# Fitting a helical minibinder to the sheet of ThiS

A protein that binds a β-sheet has to reconcile different kinds of chemistry. Nonpolar side chains offer surface to bury, while backbone groups and charged neighbors need new partners if they lose their water. The target here, the thiamine biosynthesis protein ThiS from Planctomycetota, poses this problem to a 93-residue minibinder.

Target sequence: MKIRVVVTGRNYHTASPLPEAIDLEPSQGVDDALAVLASHLPEDQSFPASCLLVVSGQHLGTISEHRSCELRDGDELALIAPVAGGC

Starting binder: ERPFILNPEVRRQIKEALQELLKSGKYEEAFDYVYYFLRKILKNVGKKGKDLKKFAEKIEKKLPDLPPEDKEEVEEILQLFLDVIEKFAEEEQ

The two are predicted to dock like this:
């Protein structure tokens, strides 16, 4: 199945050069998708633990603490990066 | 290829997620979640939705400067966002 990928945030510069789509096996889920995306990062980097995790509009929680979600072909996995410095 | 926010169940889940984030004091996370959907609306709204586009742009421009300690203004902006989502769904029916 093909999953669309969005990495975004109010801080435009936190978006890394990641694939715009990934291919997963039908039995794979959100954590498998996250592992695929993490493999595109340098070995000493990881997504912020507080990054919001959204699947086709459904808020699942954060990368560090989220519920599972069944993925379907054409779903959109969004990682919404936190704003450094906040308000 | 319909935006997923046209699904009423998705809009209900957005409202519930925002309420949960606010109750947990996670205002910056709520703003980031709202920002994501505002970008989706702005990308999909056409010329017939010109007024809606202006409302969405106004909210998007205020989010970076919105202080989380001003809870009344935070709740007001987030309510306006929820109204924008519902209006978008009505116009795209």
């Amino acid at each position: 199945m093909k999953i669309r990928v969005v990495v975004t945030g109010r801080n435009y510069h936190t978006a890394s050069p990641l694939p715009e789509a990934i291919d997963l096996e039908p039995s794979q889920g959100v954590d498998d998708a996250l592992a695929v995306l993490a493999s595109h990062l340098p070995e000493d980097q990881s997504f912020p633990a507080s990054c919001l995790l959204v699947v086709s509009g459904q808020h699942l929680g954060t990368i560090s603490e989220h519920r599972s979600c069944e993925l379907r072909d054409g779903d959109e996995l969004a990682l919404i990066a936190p704003v450094a410095g906040g308000c | 290829e319909r935006p997923f926010i046209l699904n009423p169940e998705v809009r209900r889940q957005i409202k519930e997620a925002l309420q949960e984030l606010l109750k947990s004091g996670k205002y910056e996370e709520a703003f980031d979640y709202v920002y994501y959907f505002l970008r989706k609306i702005l990308k999909n709204v056409g010329k017939k939705g010109k007024d809606l586009k202006k409302f969405a742009e106004k909210i998007e421009k205020k989010l970076p400067d919105l202080p989380p300690e001003d809870k009344e203004e935070v709740e007001e902006i987030l309510q306006l966002f929820l109204d924008v989502i519902e209006k978008f769904a009505e116009e795209e029916q």

All structures and all changes in binding come from computation, not measurement. Each candidate is compared with the parent, the best design up to that point, and every substitution is in the binder.

At the start, binder helix 1 lies against target Q58 and H59. Helix 2 covers target L52, V54, A78 and I80 and forms salt bridges with target R10 and E76.

## Helices 1 and 2 against the sheet

Q13N+A17S+Y36F ranks far higher and becomes the parent. In helix 1, Q13 and A17 simply rest against the target, whereas N13 hydrogen-bonds to the backbone of target S56, and S17 to that of G57 and H59. In helix 2, F36 gives up the tyrosine's hydrogen bond to target E76, keeps A78 and I80, and adds V6 and T8. The pose shifts, trading the salt bridge from binder D32 to target R10 for one from binder E9 to target R72. Backbone pairing and nonpolar burial may both contribute.

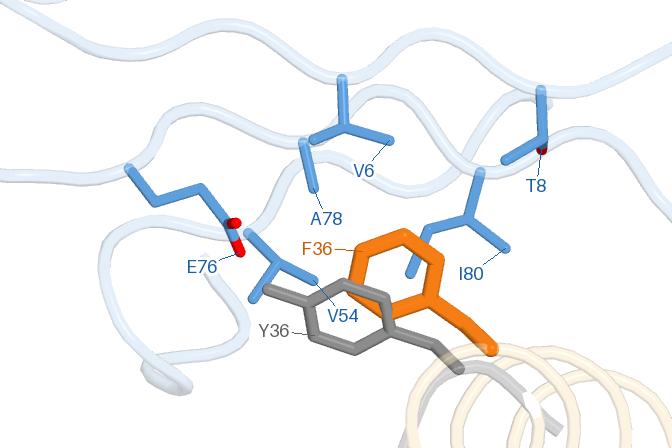
Y36F is shown near target V6, T8, E76, A78 and I80, with the old side chain gray, the new one orange and target residues blue. The close-ups each come from a single predicted structure, whose polar contacts are dashed; some don't hold up in repeat predictions, and the text doesn't count them.

V10P+E29S+Y35L ranks lower and is dropped. P10 loses the valine's contact with target S56, and L35 only grazes target V83, where tyrosine rests firmly. S29 still reaches target L52. Reduced packing, or strain from proline in helix 1, could be responsible.

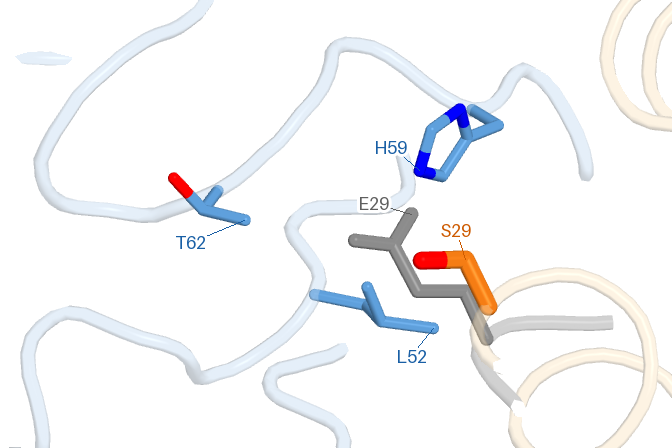
E29S is shown with target L52, H59 and T62.

With E9D+I14L+F36M, computed binding goes down sharply, so the parent stays. No reliable complex is predicted, leaving only the old contacts as clues. The shorter aspartate may miss target R72, and flexible methionine may cover target A78 and I80 less well than a ring. Binder I14 lies lightly against target G57 in the parent.

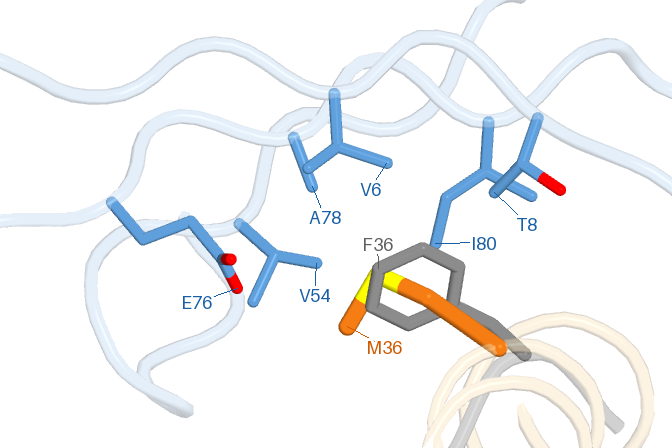
F36M is shown among target V6, T8, A78 and I80.

D32M+Y33F+K40Q+L52I is predicted to be beneficial and is carried forward. D32 hydrogen-bonds to the backbone of target V83, while M32 instead stretches across target L52, I80, A81 and P82. F33 stays against target V54 and H59 but lacks the hydroxyl that bonds to the G57 backbone. Q40 loses the salt bridge to target E76, binder position 52 remains outside the interface, and binder F4 settles against target R4, G74 and D75. The added packing appears to outweigh the lost polar bonds, though no single substitution can take the credit.

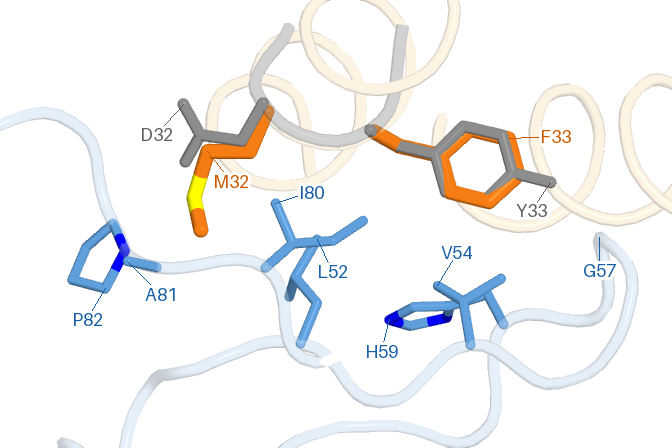
D32M and Y33F are shown with target L52, V54, G57, H59, I80 and P82.

## The rim and the scaffold behind it

F31L+G49D+E76K+E86D is computed to be unfavorable and is set aside. None of these binder positions holds a lasting target contact before or after. Small rearrangements elsewhere, including binder F4 leaving target G74, do not clearly explain the result.

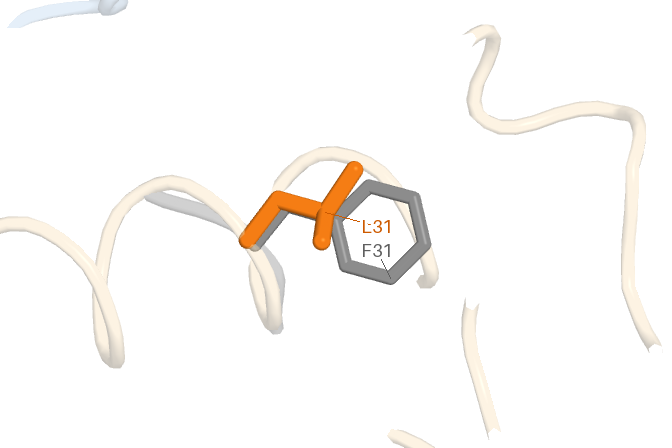
F31L is shown, with no target residue near enough to draw.

E1S+E60D+P67S ranks higher and becomes the parent. The N-terminal glutamate's salt bridge to target R4 gives way to a faint serine contact, and binder positions 60 and 67 stay off the interface. The contacts do not account for the gain.

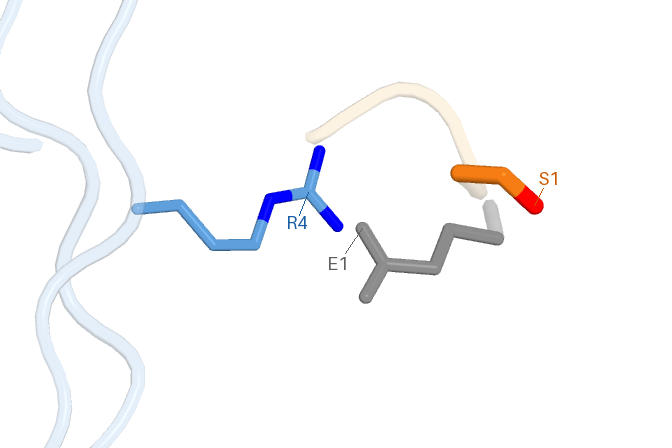
E1S is shown beside target R4.

For E9R+P64A+E69S, computed binding goes down, and the parent is kept. E9 pairs with target R72, whereas R9 brings a like charge beside it. Repulsion plausibly outweighs the new salt bridge from R9 to target D75 and a hydrogen bond from binder E29 to target H59. The other substituted positions make no stable contact.

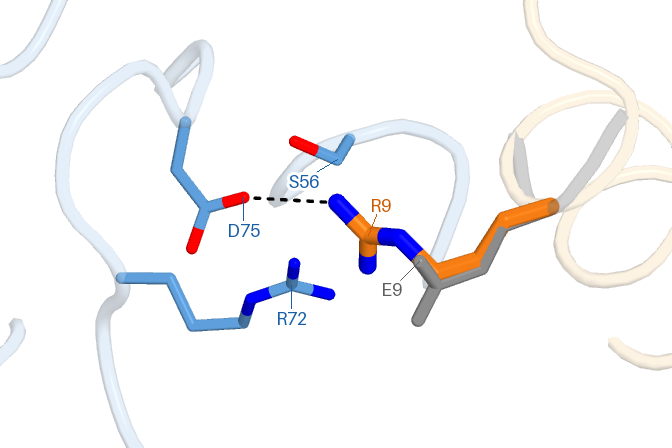
E9R is shown with target S56, R72 and D75.

## The N-terminal loop and the helical face

S1A+F4M+S17M is predicted to be strongly deleterious and is discarded, with no dependable binding mode. In the parent, S1 skims target R4, and the F4 ring lies against target R4, G74, D75 and E76. Methionine removes that flat surface and, at position 17, the hydroxyl suited to bonding with the target backbone. Either loss could matter.

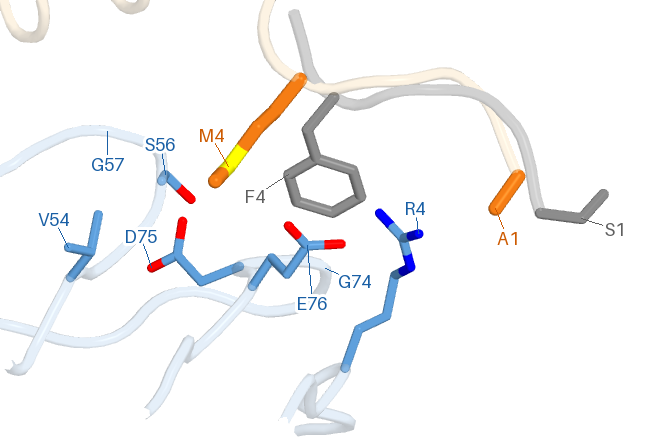
F4M and S1A are shown near target R4, G74, D75 and E76.

S1G+F4G+N13A+F36P ranks far below the parent, which stays. Its placement is uncertain, but it strips away the rings at binder positions 4 and 36 and the amide that bonds to target S56. Proline may also distort helix 2.

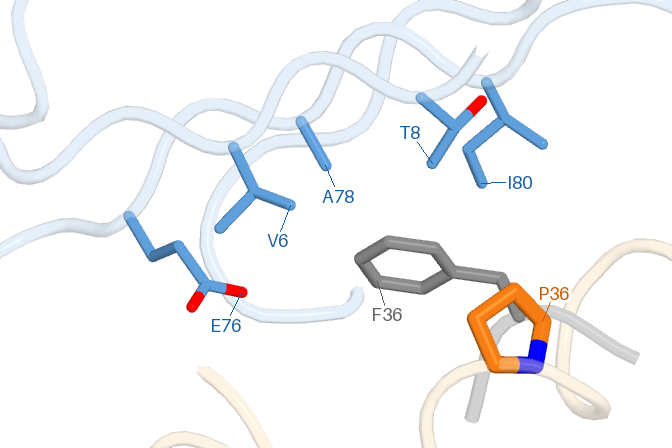
F36P is overlaid on the parent's pose near target V6, T8, A78 and I80.

S17I+E20F+F36T is computed to be highly unfavorable and is not kept. No trustworthy pose emerges. Isoleucine cannot make serine's side-chain hydrogen bonds, and threonine probably covers too little of the target patch beneath F36. Binder E20 has only a marginal contact with target R67 to lose.

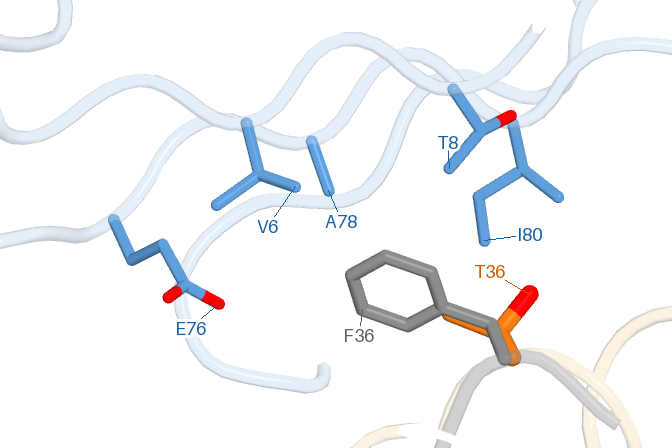
F36T is overlaid on the parent's pose beside target V6, T8, A78 and I80.

Computed binding falls steeply with N13H+L21G+M32R, leaving the parent in place. The complex is poorly defined. Histidine may not reproduce the N13 bond to target S56, glycine removes the leucine resting on target H59, and arginine would bring charge to the nonpolar target residues L52, I80 and P82.

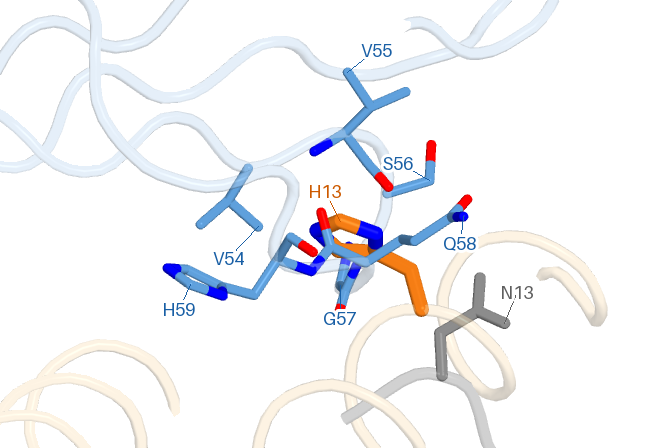
N13H is overlaid on the parent's pose with target S56, G57 and Q58.

## The target's G57 turn and the surface around its L52

E9Q+I14V+F33Y ranks far lower and is dropped. Q9 loses the salt bridge to target R72. I14 rests on target G57 and shares a main-chain hydrogen bond with it, but V14 scarcely reaches that residue. Y33 regains its bond to the G57 backbone, which evidently does not rescue the combination.

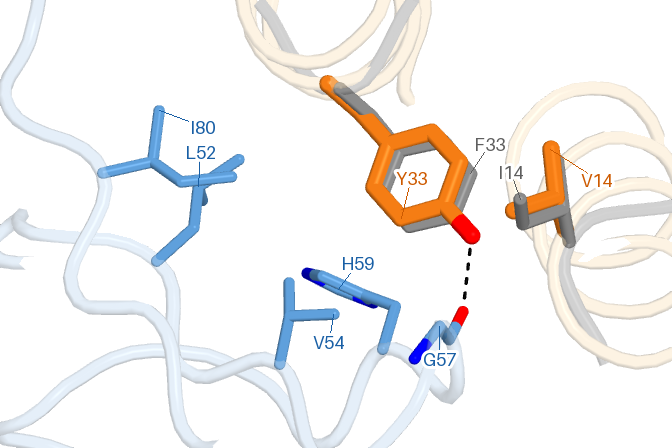
F33Y and I14V are shown with target V54, G57 and H59.

N13F+I14N+F37T is predicted to be severely deleterious and is rejected. The binder cannot be placed with confidence. Phenylalanine lacks the amide that bonds to target S56, asparagine puts a polar group where isoleucine meets target G57, and threonine replaces a ring that brushes target V54 and G57. Together they probably spoil the fit around this turn.

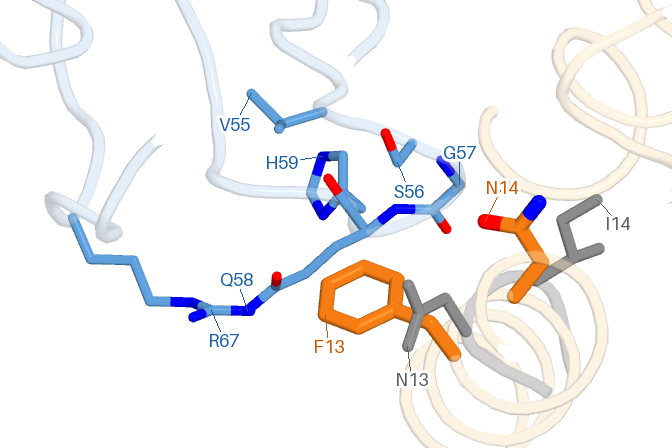
N13F and I14N are overlaid on the parent's pose near target S56, G57, Q58 and H59.

With F4L+I14T+F33H, computed binding goes down by a large margin, and the parent stands. L4 keeps target R4 and E76 but loses G74 and D75. T14 loses the main-chain bond and most of the contact with target G57, while H33 gains a bond to that backbone. As with tyrosine, a more polar ring at position 33 accompanies a smaller residue at 14, so their effects cannot be separated.

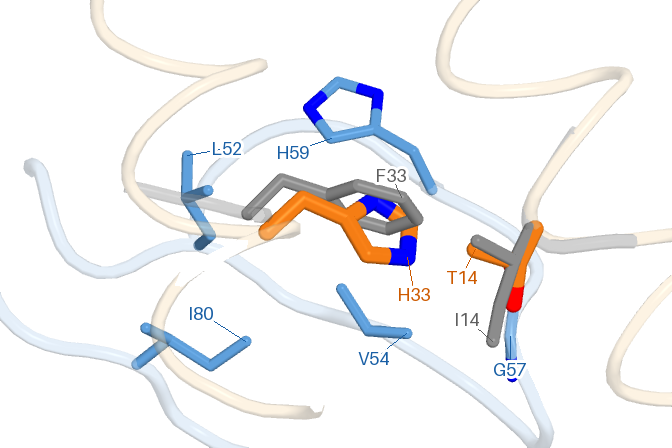
F33H and I14T are shown with target V54, G57 and H59.

E20L+E29R+Y35F is computed to be very unfavorable and is set aside, without a credible pose. Of these binder positions, only E29 has a substantial contact in the parent, against target L52. A longer, oppositely charged side chain may fit badly there, but the cause is uncertain.

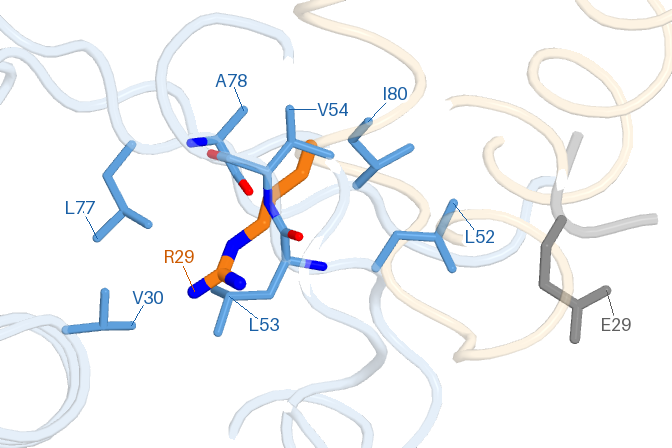
E29R is overlaid on the parent's pose near target L52, V54, A78 and I80.

V10I+E29L+F37N+E90K ranks far lower and is not adopted. Its position on the target is unresolved. Isoleucine may crowd target S56, and asparagine may disturb the nonpolar surroundings of binder F37. Leucine looks chemically compatible with target L52, and binder E90 lies off the interface, so the old contacts explain little.

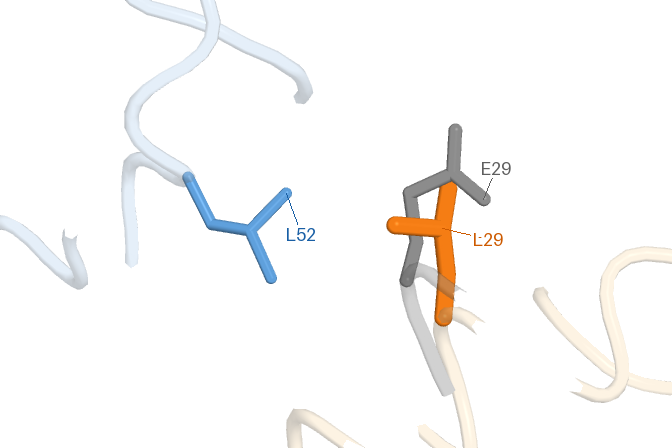
E29L is shown beside target L52.

## The assembled interface

The best design combines Q13N+A17S+Y36F, D32M+Y33F+K40Q+L52I and E1S+E60D+P67S. It ranks far higher than the starting binder, and its interface is predicted with confidence.

Final binder: SRPFILNPEVRRNIKESLQELLKSGKYEEAFMFVYFFLRQILKNVGKKGKDIKKFAEKIDKKLPDLSPEDKEEVEEILQLFLDVIEKFAEEEQ

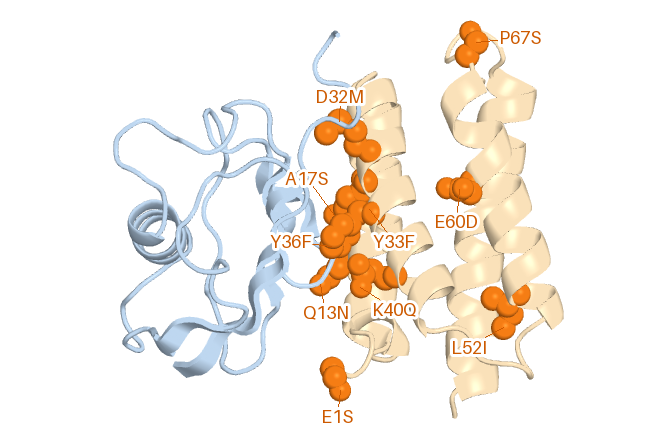
The final complex is shown with the target pale blue, the binder pale orange and side chains that differ from the start as orange spheres.

The predictions favor a nonpolar face on binder helix 2: M32 over target L52, I80 and P82, F33 against target V54, G57 and H59, and F36 over target V6, T8, A78 and I80. On helix 1 they favor compact polar side chains, N13 and S17, that bond to the target backbone between S56 and H59, with I14 held against target G57. At the rim they favor an aromatic ring at binder position 4 and a glutamate at position 9 opposite target R72.

Because the substitutions come in groups, these preferences are inferences. The predictions disfavor combinations that put proline in the contacting helices, bulky residues at binder positions 13 or 17, smaller ones at 14, or arginine at 9, 29 or 32, as well as those that remove the ring at 4 or 36.